# Shaping a nanobody against a bacterial nucleotidyltransferase

The target is a bacterial nucleotidyltransferase, or possibly one domain of it: MSTLADVSRVLNELRSERVVEDYAVGGAMAVLFYAEPARTYDLDVFVTLHGSAESLLDLSALYGCLKGRGFTPDAGHVLIHGVPVQFLPVYNRLVAVAVAEARELSYDDTPVRVVSPEYLVALALQAGGSRRRERAAQLLEAGAVDRVVLRGILDRHRLDPGGMLDE

The starting binder is a 120-residue nanobody: QLQLVESGGGLVQPGGSLRLSCAASGFTFEEWALAWVRQPHGKGLEYIATIQAYKGKTYYSDSVKGRFTISRDNAKNTLYLQMNSLKPEDTAMYYCARLDVINKKPVLYKGQGTQVTVSS

Computed backbone of the complex, before any changes:
Amino acid sequence: MSTLADVSRVLNELRSERVVEDYAVGGAMAVLFYAEPARTYDLDVFVTLHGSAESLLDLSALYGCLKGRGFTPDAGHVLIHGVPVQFLPVYNRLVAVAVAEARELSYDDTPVRVVSPEYLVALALQAGGSRRRERAAQLLEAGAVDRVVLRGILDRHRLDPGGMLDE
Amino acid sequence: QLQLVESGGGLVQPGGSLRLSCAASGFTFEEWALAWVRQPHGKGLEYIATIQAYKGKTYYSDSVKGRFTISRDNAKNTLYLQMNSLKPEDTAMYYCARLDVINKKPVLYKGQGTQVTVSS
């Protein structure tokens, strides 16, 4: 869709202009790149922020920049071309590596960085909850996940699959 | 269960040094970004130093830059703050904190704190 391509161009500008150090699309929207379509209303974007000691997790500067470009912050989202985008700062090593090792995919001839299927599963395991585990199962059932790569990631980050890989 | 236990605070003269420690348990320590925050009496929390989990990048507030050093020992599950050239304005309760995102919102888990008092 041209709307996702337009949002991707904004994300790419944020990266190239060093408003953020890096980004990757995650959450339910990222699953669409690897598995059957799922209903989704907004775009989750992990960002590696330029930091001061005041906050590695403070999105105020990013939101101020986006507002200056005409994109309106609203209750933890920013509307970018009509799409509610939730920015999530990198807060741990698993997310940091997921962003650093994101796949560069293409949507409507526009490059976009997307969390890999293996890291989507690993993030779901870390976060927990039935909805996230269902999305992880979707990726596994779709055959999008290299199970050897996933096992290596889980070992690297000391995550327990809790029987998910035994089904 | 997540626990952060600060120690090493006390009374010190201006120009002195202290080293704060934070013993962490109940989570995979090396996987998380950590911070020191402080709260002067009757004032809000102030972030003073942060250390990332990935590549160990550090950040300092301007008020402590050059005087304080944050470090972590992942083998001992311990966060440190070396405080040199202490000033009366450094007097505060100091908290060790783990950075997290819950329900897509940034949050800060902090311990009980350790008091640092700098007075002549």

The site on the target includes a loop from Gly51 to Leu57, a strand and loop from Gln86 to Asn92, a helix carrying Arg93 to Ala100, and a polar patch at Arg156, His157 and Arg158. The nanobody meets it with its three binding loops, CDR1, CDR2 and CDR3, and nearby framework residues. Numbering is sequential along each chain and follows no antibody scheme.

Every structure and binding effect here is computed, and none is measured.

## CDR3 and the target's leucines

What happens when binder Val101, in CDR3, takes on an aromatic ring through Val101→Tyr? Predicted affinity rises, and this design becomes the running best. Valine rests against target Pro89 and Tyr91, while tyrosine keeps both and also reaches Leu57 and Leu88. The larger side chain probably covers this hydrophobic surface more fully. Elsewhere, binder Thr50 gains a hydrogen bond to the backbone of target Ala53.

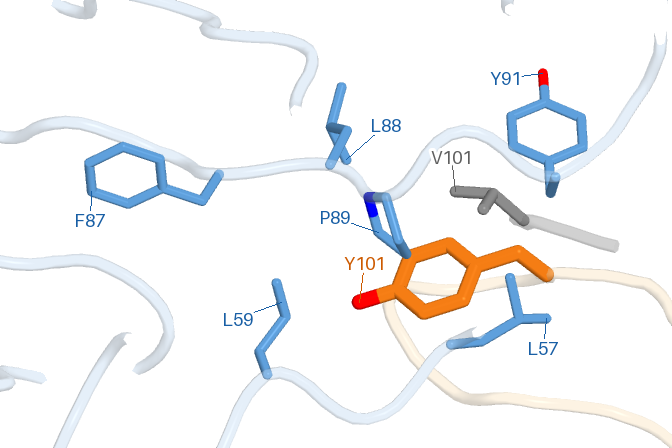
Val101→Tyr, with the old side chain in gray, the new one in orange, and target residues including Leu57, Leu88, Pro89 and Tyr91 in blue. Only one of the repeated predictions is pictured each time, with dashes for its possible hydrogen bonds; the text follows the consensus of the predictions, so the two can differ.

How does Leu99→Met fare in the same loop? Predicted binding is about the same, so the running best keeps its leucine. Methionine touches target Leu56 and Leu57, where leucine touches only Leu56. The cost of ordering a more flexible chain may offset the extra reach.

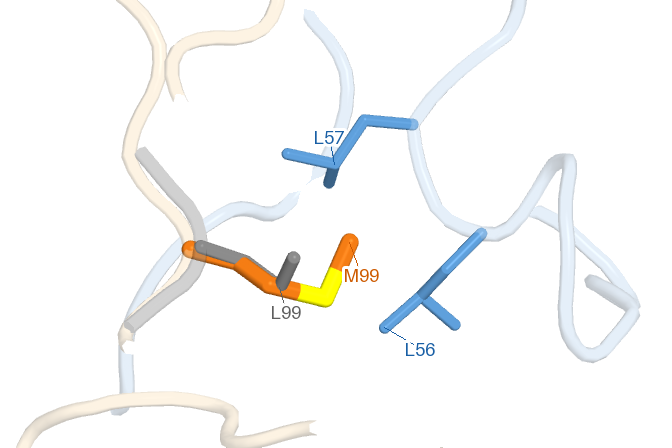
Leu99→Met beside target Leu56 and Leu57.

## Across the binding face

What do Thr50→Phe and Ala53→His, around the binder's CDR2, do together with Lys104→Ser in CDR3? They are predicted to diminish binding and are dropped. Binder Phe50 reaches target Leu57 but gives up threonine's hydrogen bond to the backbone. Binder His53 adds contact with target Asn92, and Ser104 hydrogen-bonds to target Asp44 and Gln86. Meanwhile, binder Tyr47 and Gln52 lose touch with target Glu54 and Leu56, respectively. A poorer fit along that loop may outweigh the gains, though no single mutation can be blamed.

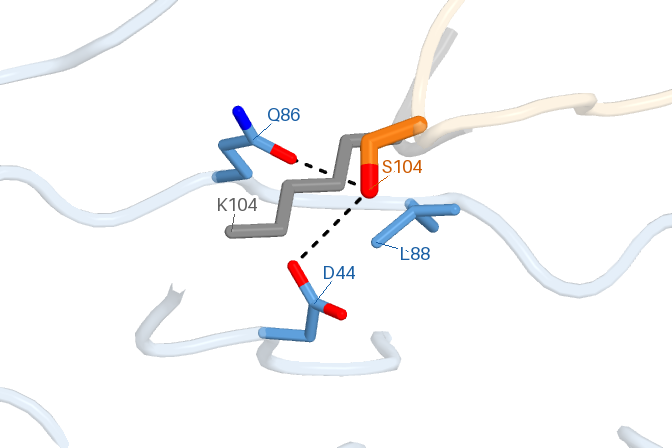
Lys104→Ser near target Asp44, Gln86 and Leu88, with the old binder laid onto the new pose.

Suppose each binder loop takes one mutation, Glu30→Arg, Tyr54→Met and Tyr101→Met: what follows? The result is less likely to bind, by the model, and the running best stands. Binder Glu30 forms a salt bridge with target Arg158. Arginine instead brings positive charge near target Arg93 and Arg158, a likely repulsion despite its hydrogen bond to the Arg156 backbone. Both methionines also cover less than the rings they replace, with Met54 keeping only target Arg93 and Met101 only target Tyr91.

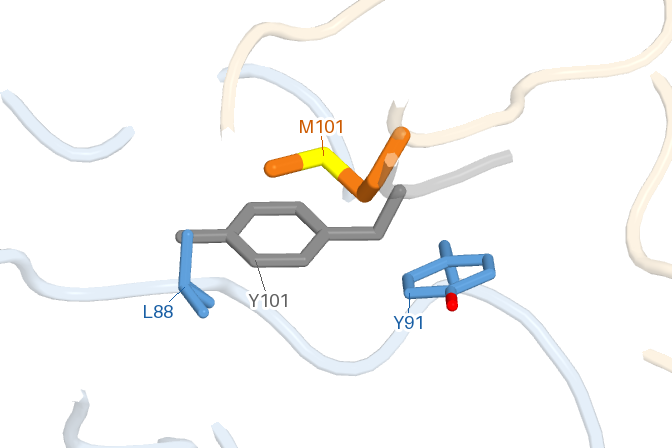
Tyr101→Met near target Leu88 and Tyr91, with the old binder laid onto the new pose.

What about Thr50→Trp and Tyr59→Ala, flanking CDR2, with Pro106→Ile in CDR3? Predicted affinity falls sharply, and none is kept. In the running best, all three positions meet one target loop: Thr50 and Tyr59 hydrogen-bond to its backbone, and Pro106 lies against target Leu57. The variant cannot be placed reliably on the target, so its contacts are unknown. Crowding by tryptophan, a gap left by alanine and a looser CDR3 are all plausible causes.

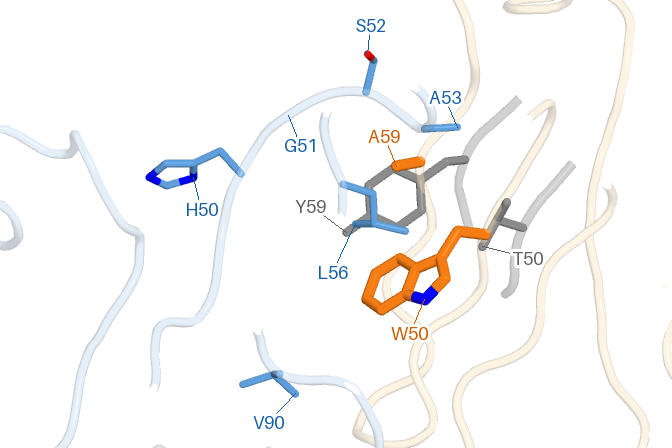
Tyr59→Ala and Thr50→Trp, with target His50 through Ala53, Leu56 and Val90.

## CDR2, its neighbors and the Arg93 helix

How does the binder respond to Glu31→Gln, Tyr54→Lys and Tyr101→Phe? It is far less likely to bind, by the model, so the set is discarded. No dependable pose emerges, which leaves only the old contacts to reason from. Binder Glu31 forms a salt bridge with target Arg93 that neutral glutamine cannot make. Binder Tyr54 covers target Ala96, Val97 and Ala100, a nonpolar surface that probably suits lysine poorly. The effect of removing the Tyr101 hydroxyl cannot be separated from these.

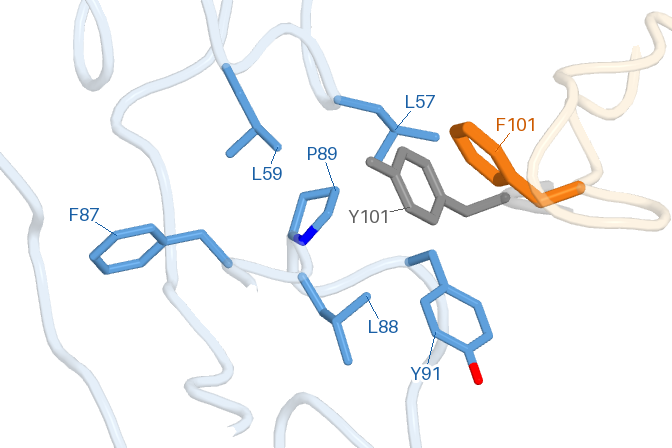
Tyr101→Phe near target Leu57, Leu88, Pro89 and Tyr91, with the variant laid onto the earlier design's pose.

What does Tyr54→Leu do alone in CDR2? It is predicted to diminish binding, and tyrosine stays. The ring spans target Arg93, Ala96, Val97 and Ala100, whereas leucine reaches only Ala96. Binder Glu31 also loses its hydrogen bond to the target Leu94 backbone, and binder Lys57 its salt bridge with target Glu21. Being hydrophobic is apparently not enough here.

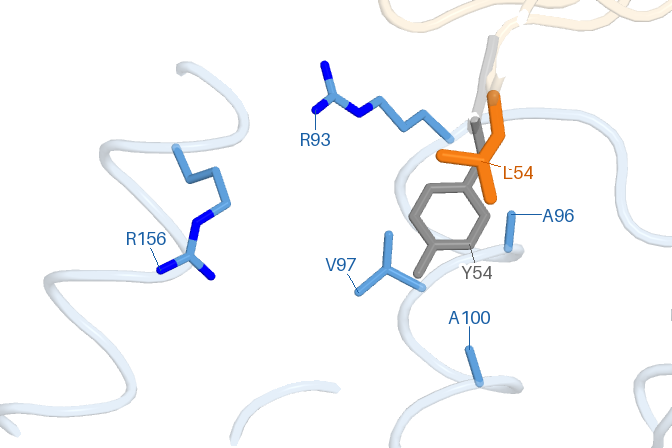
Tyr54→Leu facing target Arg93, Ala96, Val97 and Ala100.

And if Tyr54→Leu comes with Trp32→Leu in CDR1 and Gln52→Tyr in CDR2? Predicted affinity falls steeply, leaving the running best unchanged. Before mutation, binder Trp32 leans on target Asn92 and binder Gln52 on target Leu56. Afterward, the pose is too uncertain to read. The drop exceeds that of Tyr54→Leu alone, suggesting that one or both companions add harm.

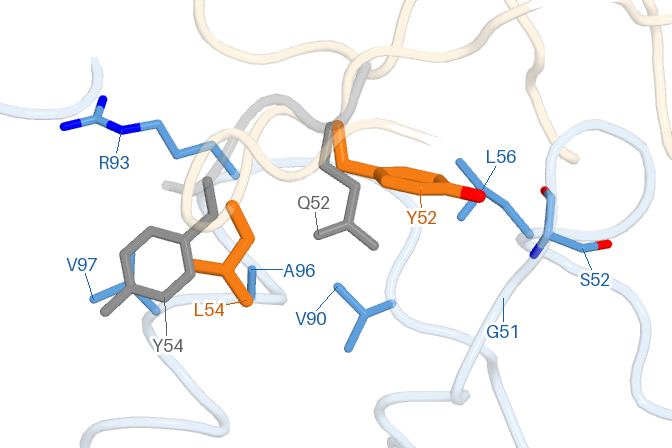
Tyr54→Leu and Gln52→Tyr near target Leu56, Arg93, Ala96 and Val97, with the variant laid onto the earlier design's pose.

What comes of Glu30→Phe and Ala33→Ile in CDR1, combined with Tyr59→Leu? They are predicted to boost binding, and all enter the running best. Binder Phe30 trades the salt bridge for packing against target Arg93 and Arg158, whose flat charged groups can pair well with aromatic rings. Binder Ile33 settles against target Leu56 and Tyr91, which alanine only grazes. Leu59 loses target Gly51 and a hydrogen bond to the target His50 backbone. Better CDR1 packing may explain the gain, but this round isolates no mutation.

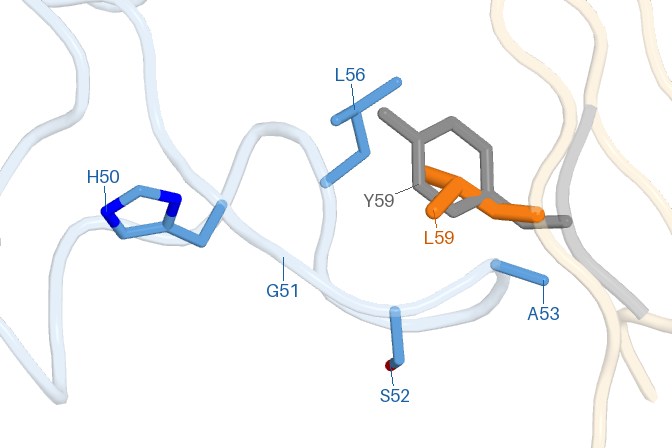
Tyr59→Leu beside target His50, Gly51, Ser52, Ala53 and Leu56.

What is the effect of removing just a hydroxyl from the binder, through Tyr54→Phe? Predicted affinity falls, so Tyr54 is retained. Both rings touch target Ala96, Val97 and Ala100, and binder Tyr101 even picks up target Leu88. The contacts do not explain this loss.

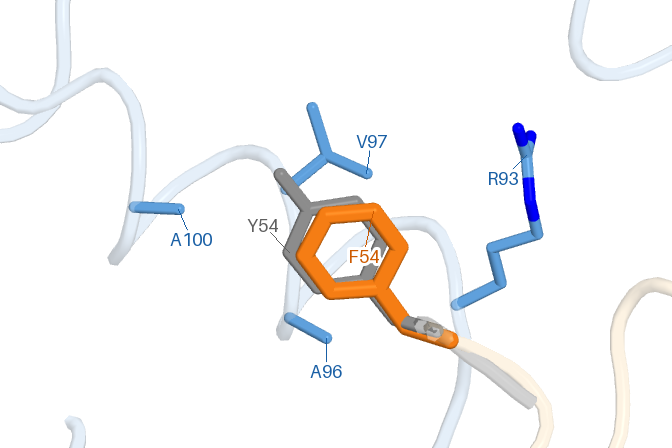
Tyr54→Phe with target Arg93, Ala96, Val97 and Ala100.

## CDR1 and the surface around His157

Where do the binder mutations Phe30→Tyr, Trp32→Lys and Thr50→Ile lead? The model makes this design much less likely to bind, and it is set aside. Tyr30 keeps target Arg93 and hydrogen-bonds to the Arg156 backbone, but leaves Arg158. Lys32 finds no lasting partner, whereas tryptophan meets target Asn92. Ile50 adds contact with target Leu56 but has no hydroxyl to offer the target Ala53 backbone. Any of these losses could contribute.

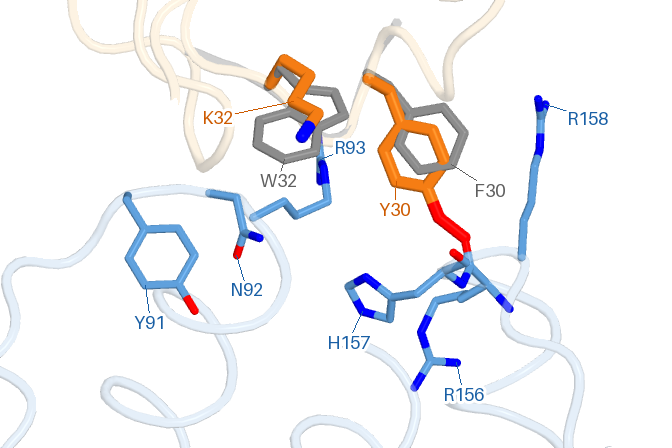
Phe30→Tyr and Trp32→Lys near target Asn92, Arg93, Arg156 and Arg158.

How does the binder fare with Phe30→Trp, Leu59→Tyr and, in CDR3, Val107→Ile? Predicted affinity rises, making this the running best. Trp30 lies against target Arg93, Arg156 and His157 and makes a backbone hydrogen bond with Arg93. The restored Tyr59 regains target Gly51, while position 107 has no stable target contact before or after. Binder Glu31 adds contact with target Asn92 and a hydrogen bond to Gln126. Broader aromatic coverage is a reasonable explanation, though the credit belongs to the set.

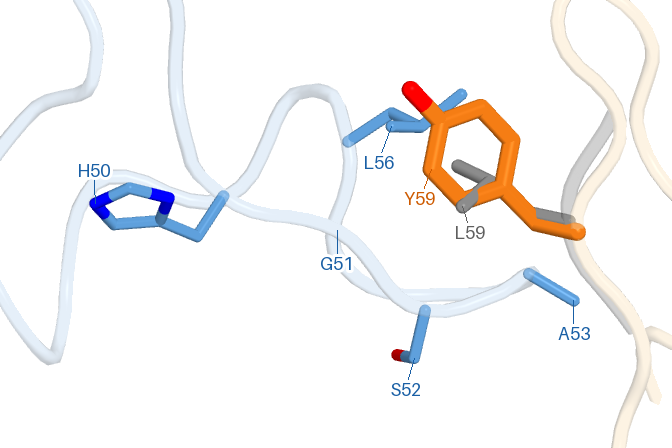
Leu59→Tyr beside target His50 through Ala53 and Leu56.

What if CDR1 takes Trp30→Glu, Glu31→Tyr and Ile33→Gly? The combination is predicted to diminish binding greatly and is not carried forward. Binder Glu30 recovers the salt bridge with target Arg158 at the expense of tryptophan's packing. Tyr31 keeps hydrogen bonds to target Arg93 and His157 but loses those to Leu94 and Gln126. Gly33 lets go of target Leu56 and Tyr91 and may loosen the loop. The salt bridge appears unable to make up the difference.

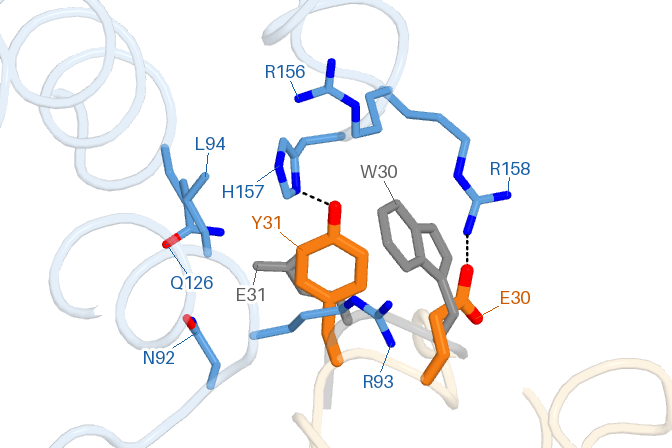
Glu31→Tyr and Trp30→Glu among target Arg93, Leu94, Gln126, His157 and Arg158.

What happens with Trp30→Thr, Gln52→Phe and Pro106→Tyr, one in each binder loop? There is a large fall in predicted affinity, and the running best holds. The original residues meet the target's Arg93 region, Leu56 and Leu57, respectively, but the variant has no trustworthy pose for comparison. Threonine may be too small to replace tryptophan, and the new rings may crowd the target's leucines.

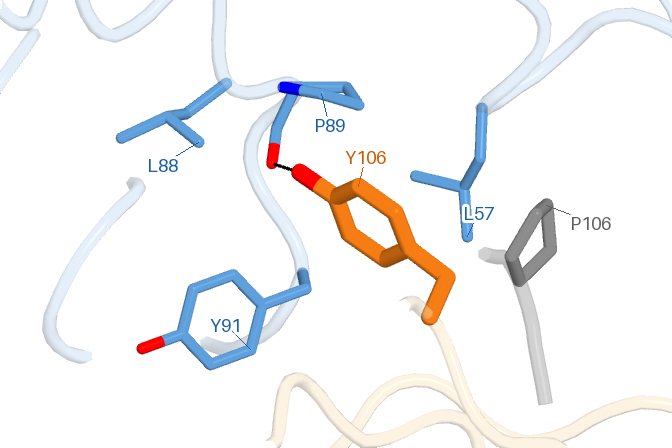
Pro106→Tyr with target Leu57, Leu88, Pro89 and Tyr91.

How do Glu31→Val, Trp32→Tyr and Leu34→Glu play out, in and beside CDR1? By the model, binding is far less likely, and these mutations are left behind. Binder Val31 keeps the backbone pairing with target Arg93 but loses glutamate's hydrogen bonds to target Leu94, Gln126 and His157. Tyr32 does not maintain contact with target Asn92. Position 34 has no persistent target contact either way, but it usually points into a nanobody's core, where a charge could unsettle the fold.

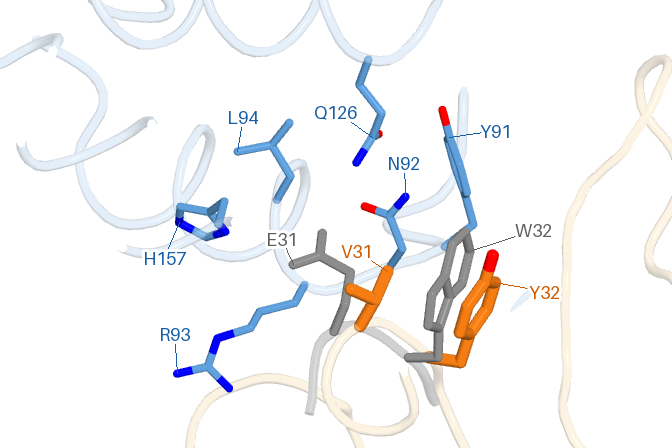
Glu31→Val and Trp32→Tyr near target Asn92, Arg93, Leu94, Gln126 and His157.

## The whole interface

The best design overall carries Glu30→Trp, Ala33→Ile, Val101→Tyr and Val107→Ile, and its predicted binding is far better than that of the start.

Its sequence is: QLQLVESGGGLVQPGGSLRLSCAASGFTFWEWILAWVRQPHGKGLEYIATIQAYKGKTYYSDSVKGRFTISRDNAKNTLYLQMNSLKPEDTAMYYCARLDYINKKPILYKGQGTQVTVSS

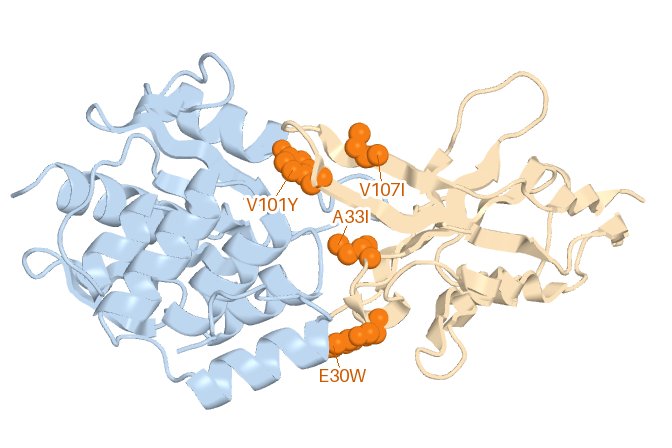
The whole final complex, with the target in pale blue, the binder in pale orange and the side chains that differ from the start as orange spheres.

What, then, does this target want from a binder? The predictions favor broad side chains over its nonpolar surfaces. The clearest cases are binder Tyr101, against target Leu88, Pro89 and Tyr91, and binder Tyr54, on target Ala96 and Val97, where neither leucine nor phenylalanine does as well. With less certainty, because they arrive in groups, the predictions also favor a large aromatic at binder position 30 beside target Arg93, and isoleucine at 33 against target Leu56 and Tyr91.

The favored design keeps binder Glu31 and Thr50 for their hydrogen bonds, Trp32 against target Asn92, and Gln52, Tyr59 and Pro106 along the target's Gly51 to Leu57 loop. Combinations that fare poorly in the predictions suggest avoiding positive charge at binder positions 30, 32 and 54, bulky rings at 50, 52 and 106, glycine at 33, and a charge at the probably buried position 34.